Target, a PBP domain-containing protein from Chromatiaceae: MSCSCLHLVQAQTIIINPSVHLTCIDQNTARLLFTMRIQQWPNQEHLPVRVFVLADDNPVHREFTKTVLEIFPYQLRHVWDRQLFSGTGQVPITLTSEQEMIMSIAKTPGAIGYVSILPKNSNVYTLRLE

Starting minibinder: MEINRGDFTIEEVREQLEFMESAIERYRRSDEPLDRELLELYEEQYPIYRRFLREFEREERRRRQ

Here is the predicted structure of the unmutated complex.
Amino acid sequence: MSCSCLHLVQAQTIIINPSVHLTCIDQNTARLLFTMRIQQWPNQEHLPVRVFVLADDNPVHREFTKTVLEIFPYQLRHVWDRQLFSGTGQVPITLTSEQEMIMSIAKTPGAIGYVSILPKNSNVYTLRLE
Amino acid sequence: MEINRGDFTIEEVREQLEFMESAIERYRRSDEPLDRELLELYEEQYPIYRRFLREFEREERRRRQ
Repeated sequence: MSCSCLHLVQAQTIIINPSVHLTCIDQNTARLLFTMRIQQWPNQEHLPVRVFVLADDNPVHREFTKTVLEIFPYQLRHVWDRQLFSGTGQVPITLTSEQEMIMSIAKTPGAIGYVSILPKNSNVYTLRLE
Repeated sequence: MEINRGDFTIEEVREQLEFMESAIERYRRSDEPLDRELLELYEEQYPIYRRFLREFEREERRRRQ
């Protein structure tokens, strides 16, 4: 029973490429990162932020955006669409699975994303929300 | 903006509306530019989603009874 709870919907974990060199951020910074308002990491202005997300209908994505970012998934999509069509910003790269997320974060300097389950020996770091 | 019934269950639409109601109250008290943008978006979309929920609930009642 207790081991199977790891597969239930739980607080999603932000993961980063090891190059980012941060251990924690506050919620407002997380919101700014995932809405594409921050283009370079605050501690490393030469390191571009590369944001990866799961598909809009993915349960991990839906829970992450509602609980971590406090933005409903459909409205977050609309924020990104406004930036894209206005020509003022970028949009995140959408991935199809948590496995792809982990692999993409591990290989991409400056990358940030999230997962619900992080296997041992993944080549990514976690970022705590404070 | 278009909302497809096949994309959501009625419970998901209710959850979305409840989330938006709470968020609107928070964003109205905030001076943060992102919160102001989200407020505008939520106020624009809320009546559309509420109308969608009412239509969805009517159809669900007809199917049951």

All structures and effects on binding described here are computational predictions, not measurements.

## Mutant 1

Binder Phe19 in helix 1 is changed to Tyr, and Leu41 in helix 2 to Trp. The starting design cannot be placed reliably on the target, so neither has known contacts. On a first pass, the pair seems to hurt predicted binding. Placement remains uncertain and the effects cannot be separated, so the starting design stays the baseline.

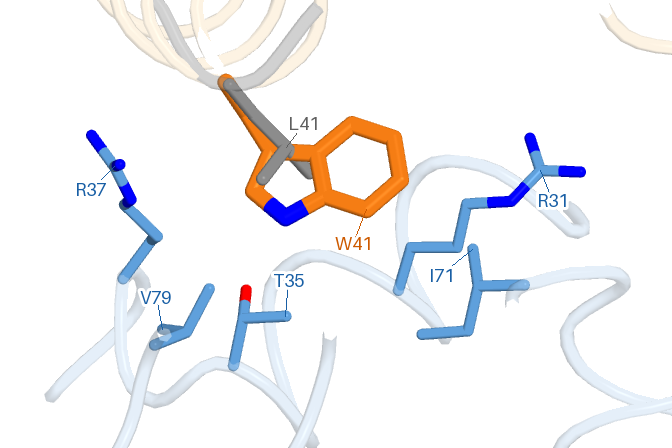
Leu41 to Trp, with the old binder overlaid on the new pose, showing the old side chain in gray, the new one in orange and target Arg31, Thr35, Arg37, Ile71 and Val79 in blue. Dashes in these pictures mark polar contacts in a single prediction; a bond that most other predictions lack is treated as absent in the text.

## Mutant 2

Binder Ser22 (helix 1) is changed to Trp and Gln45 (helix 2) to His, again with no known contacts beforehand. The predicted change in binding is an increase, and this mutant becomes the baseline. A defined pose emerges: Trp22 rests against target Glu70, while His45 packs against target Tyr74 and His78 and hydrogen-bonds to Gln75. The rings may help anchor both helices, although neither mutation can be credited alone.

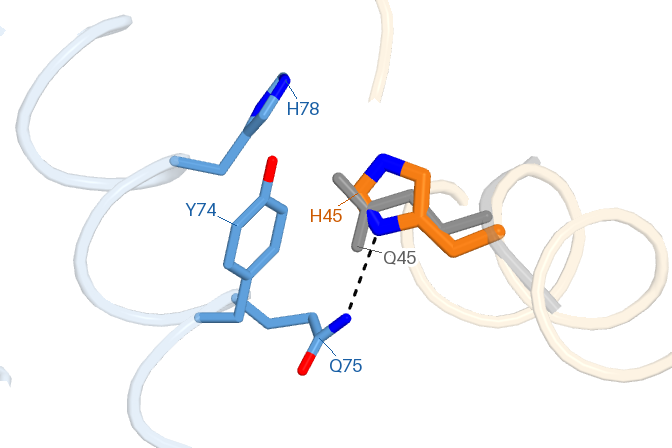
Gln45 to His, with target Tyr74, Gln75 and His78.

## Mutant 3

Binder Gln16, which lies in helix 1 against target Phe72, is changed to Lys. The resulting affinity is predicted to be severely compromised, and the mutation is dropped. The binder no longer settles into a reliable pose. The site may depend on the shape and neutral amide of glutamine, which lysine replaces with a longer, charged chain.

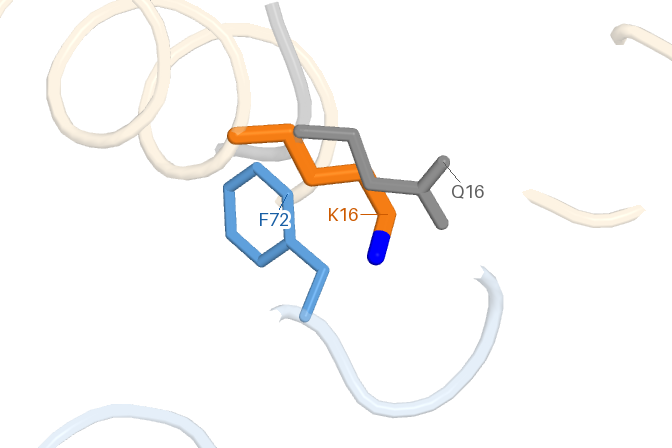
Gln16 to Lys, with target Phe72.

## Mutant 4

Binder Ile3, in the N-terminal loop and touching target Tyr74, is changed to Leu. In the model this seems binding-neutral, and Ile is retained. Leu meets the same tyrosine, suggesting that either hydrophobic isomer can cover the ring.

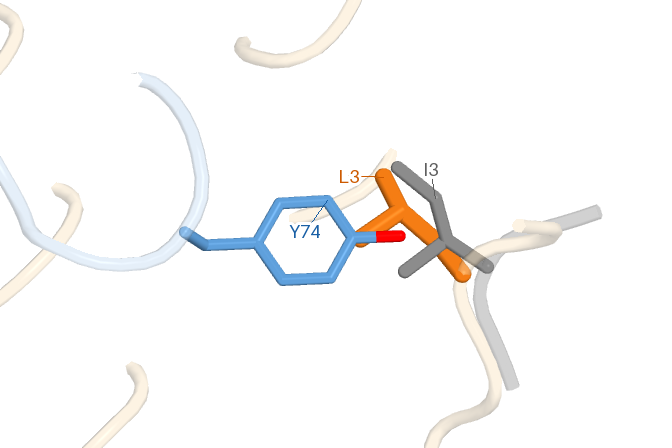
Ile3 to Leu, with target Tyr74.

## Mutant 5

Binder Phe19, which sits against the target loop of Glu70, Ile71 and Phe72, is changed to His. The computed effect is a decrease in binding, so Phe stays. The complex loses its well-defined arrangement. A more polar ring probably suits the hydrophobic Ile71 and Phe72 less well.

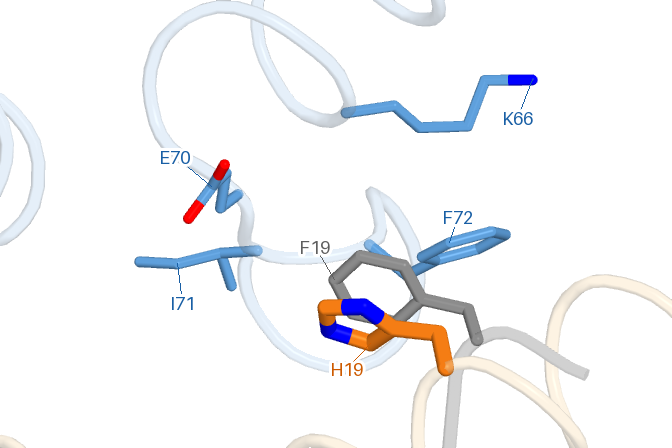
Phe19 to His, with target Lys66, Glu70, Ile71 and Phe72.

## Mutant 6

Binder Tyr49, in helix 2 and only grazing target Tyr74, is changed to Met. Introduced into the binder, this gives a greatly improved predicted affinity and a new baseline. Met49 makes no persistent contact with the target, but binder Gln16 now reaches target Tyr74. The benefit may be indirect, with removal of a bulky ring letting the helices seat better.

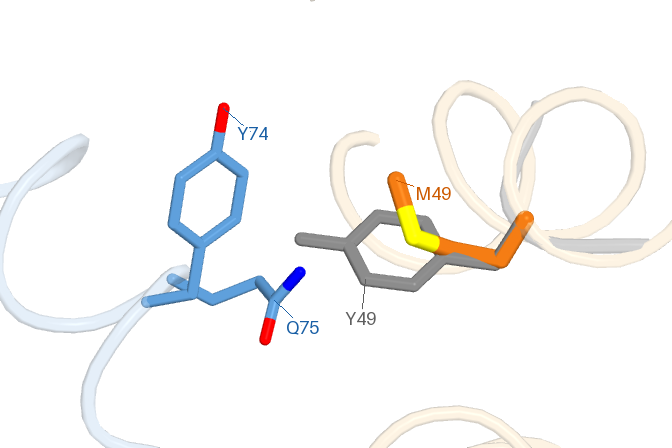
Tyr49 to Met, with target Tyr74 and Gln75.

## Mutant 7

Two helix 1 mutations are combined, Glu12 to Asp and Gln16 to Ser. Glu12 has no lasting target contact, whereas Gln16 packs against target Phe72 and Tyr74 and hydrogen-bonds to Gln75. The pair appears to hurt modelled binding badly and is discarded. No dependable pose remains. Shortening Gln16 is the likelier cause, but this mutant does not isolate it.

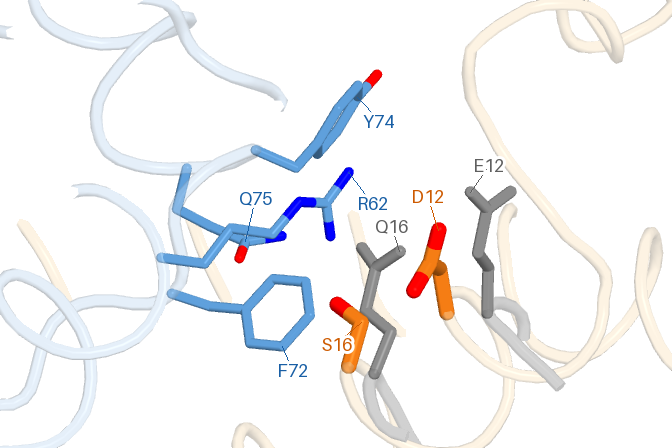
Gln16 to Ser and Glu12 to Asp, with target Arg62, Phe72, Tyr74 and Gln75.

## Mutant 8

Gln16 to Ser is made alone, at the binder position that touches target Phe72, Tyr74 and Gln75. The prediction is a large decrease in binding, and the baseline stands. The pose is again uncertain, so this mutation does the damage even without Asp12. Serine is probably too short to span the aromatic rings and reach Gln75.

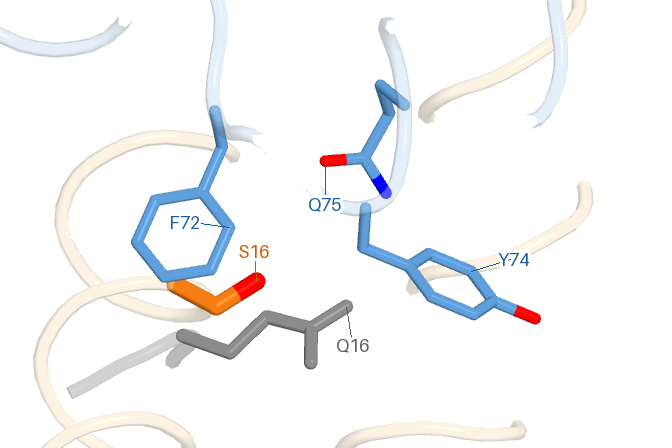
Gln16 to Ser, with target Phe72, Tyr74 and Gln75.

## Mutant 9

Gln16 to Ser is paired with Glu32 to Asn, in the loop between the binder's helices. Gln16 has the contacts just described, and Glu32 merely brushes target Asn28. Predicted affinity is heavily compromised, and neither mutation is kept. Asn32 hydrogen-bonds to target Asn28, but Ser16 retains only Phe72, and binder Phe19 loses target Lys66. The peripheral bond apparently cannot offset these losses.

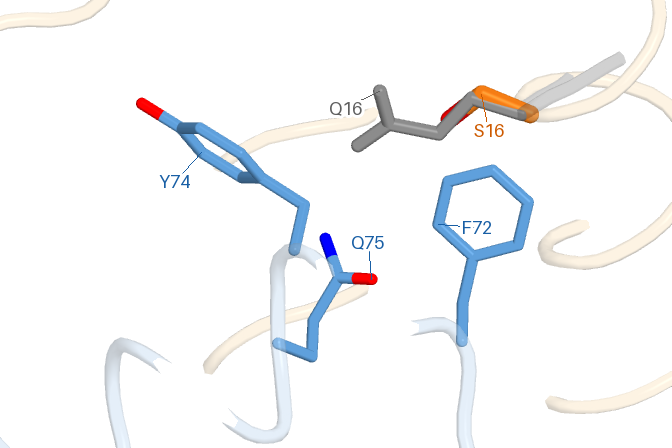
Gln16 to Ser, from the double mutant, with target Phe72, Tyr74 and Gln75.

## Mutant 10

Binder Leu41, which packs against Gln75, His78 and Arg82 along a target helix, is changed to Ile. This seems to help binding in the model, and the mutant becomes the baseline. Ile41 touches the same residues, while binder Tyr27 loses a hydrogen bond to target Arg31. The contacts do not explain the gain, though the branching of isoleucine may fit this surface more closely.

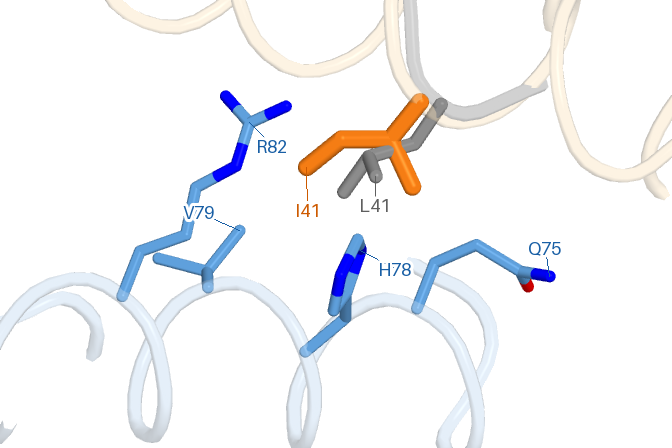
Leu41 to Ile, with target Gln75, His78, Val79 and Arg82.

## Mutant 11

Binder Met1, in marginal contact with target Asp81, is changed to Gln. The computed change is a steep decrease in binding, so Met is retained. Gln1 does not engage the target steadily. Binder Ile41 gains target Val79, but Glu15 loses its salt bridge to target Arg62 and its packing on Phe72, and Gln16 loses its hydrogen bond to target Gln75. Helix 1 seems to shift, for reasons the terminal contact does not reveal.

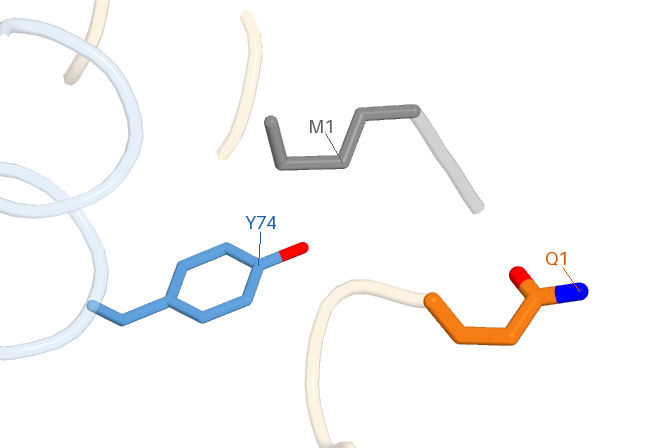
Met1 to Gln, with the old binder overlaid on the new pose and target Tyr74 drawn.

## Mutant 12

Binder Ile41, lying against target Gln75, His78 and Arg82, is changed to His. The mutant has a much poorer predicted affinity and is set aside. It cannot be placed with confidence. A flat, polar ring probably substitutes badly for a compact aliphatic group here.

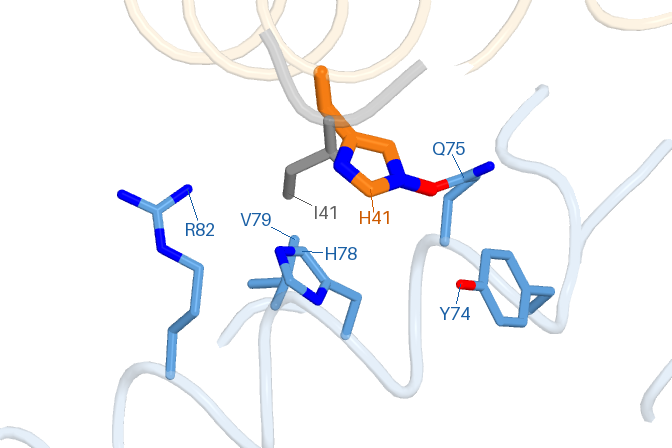
Ile41 to His, with target Tyr74, Gln75, His78, Val79 and Arg82.

## Mutant 13

Binder Gln16, the neighbour of target Phe72, Tyr74 and Gln75, is changed to Val. This appears to hurt predicted binding severely, and Gln stays. Val16 touches both rings but cannot hydrogen-bond to Gln75. Binder Glu12 replaces Glu15 at target Arg62, and binder Phe19 loses target Lys66 and Ile71. New hydrogen bonds from binder Tyr27 to target Arg31 and binder Tyr42 to target Gln75 do not compensate. Together with Lys and Ser, this suggests that the site needs both the reach and the amide of glutamine.

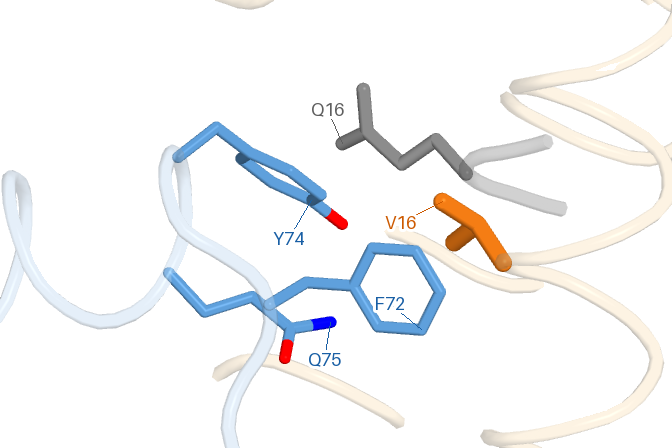
Gln16 to Val, with target Phe72, Tyr74 and Gln75.

## Mutant 14

Binder Arg26, in helix 1 and salt-bridged to target Glu70, is changed to Met. The modelled result is a large decrease in binding, and the mutation is rejected. No reliable pose is found. Methionine is also long but carries no charge, so the ion pair is probably what matters.

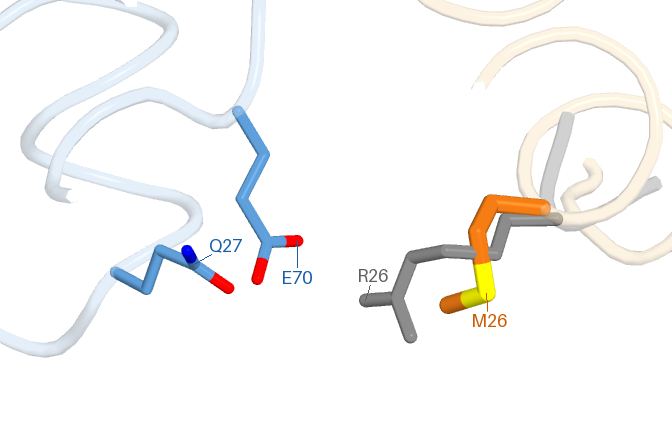
Arg26 to Met, with the mutant overlaid on the baseline pose and target Gln27 and Glu70 drawn.

## Mutant 15

Binder Leu34, at the start of helix 2 against target Arg31, Leu32 and Thr35, is changed to Val. Affinity is predicted to be strongly compromised, so Leu remains. The binder's position becomes uncertain. Valine may be too short to reach this patch, and it is also less favorable in a helix.

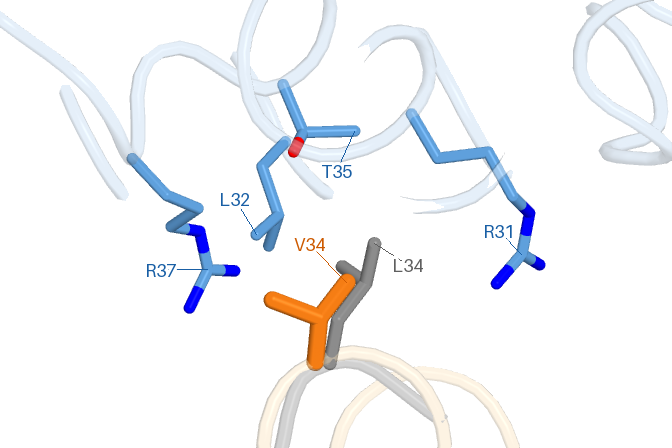
Leu34 to Val, with the mutant overlaid on the baseline pose and target Arg31, Leu32, Thr35 and Arg37 drawn.

## Mutant 16

Binder Ile41, in contact with target Gln75, His78 and Arg82, is changed to Arg. In the model this seems very harmful to binding, and Ile is kept. The pose is no longer well defined. As with His, a polar group replaces aliphatic packing, and here it may also be repelled by target Arg82.

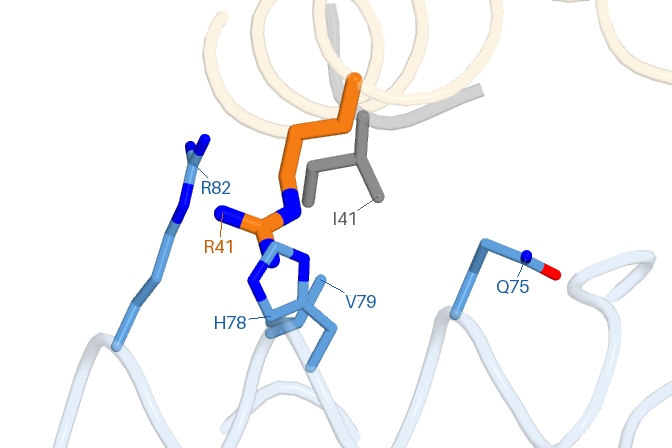
Ile41 to Arg, with the mutant overlaid on the baseline pose and target Gln75, His78, Val79 and Arg82 drawn.

## Mutant 17

Binder Glu37 in helix 2, which forms salt bridges with target Arg37 and Arg82 and packs against the latter, is changed to Asp. The predicted change is a sharp decrease in binding, leaving the baseline as it was. The mutant has no dependable placement. Because the charge is conserved, the shorter side chain probably fails to bridge the arginines.

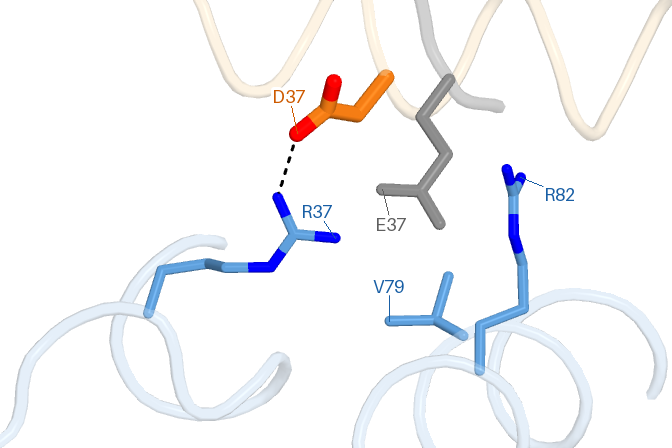
Glu37 to Asp, with target Arg37, Val79 and Arg82.

## Final design and target preferences

The best design is mutant 10, which carries Ser22 to Trp, Leu41 to Ile, Gln45 to His and Tyr49 to Met. It has a confidently modelled interface and is predicted to bind far better than the starting design.

Final sequence: MEINRGDFTIEEVREQLEFMEWAIERYRRSDEPLDRELLEIYEEHYPIMRRFLREFEREERRRRQ

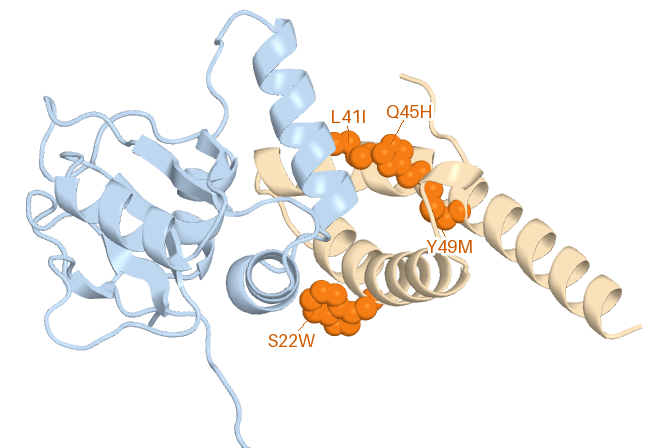
The final complex, with the target in pale blue, the binder in pale orange and side chains that differ from the start as orange spheres.

The predictions favor a binder that covers the target surface from Glu70 to Arg82. On binder helix 1, they favor Gln16 to pack against target Phe72 and Tyr74 and bond to Gln75, and a nonpolar aromatic ring at position 19 over target Ile71 and Phe72. On helix 2, they favor Ile41 against target Gln75, His78 and Arg82, and the reach of Leu34 at target Arg31, Leu32 and Thr35. Binder Trp22 and His45 are favored as a pair, and Ile and Leu serve about equally at position 3. Binder Tyr27 and Tyr42, which were not varied, hydrogen-bond to the target backbone at Glu70 and Phe72.

Around this core, the predictions favor long, complementary charged side chains: binder Arg26 for target Glu70, and binder Glu37 for target Arg37 and Arg82. The final model also pairs binder Glu15 with target Arg62 and Lys66, binder Asp35 with target Arg31, and binder Glu40 with target Arg82.

The predictions disfavor shortening binder residues 16, 34 or 37, removing the charge at 26, placing Lys at 16, or introducing polar side chains at 19 or 41. Positions with little direct contact also need care, since Met is strongly preferred to Tyr at 49 and to Gln at 1.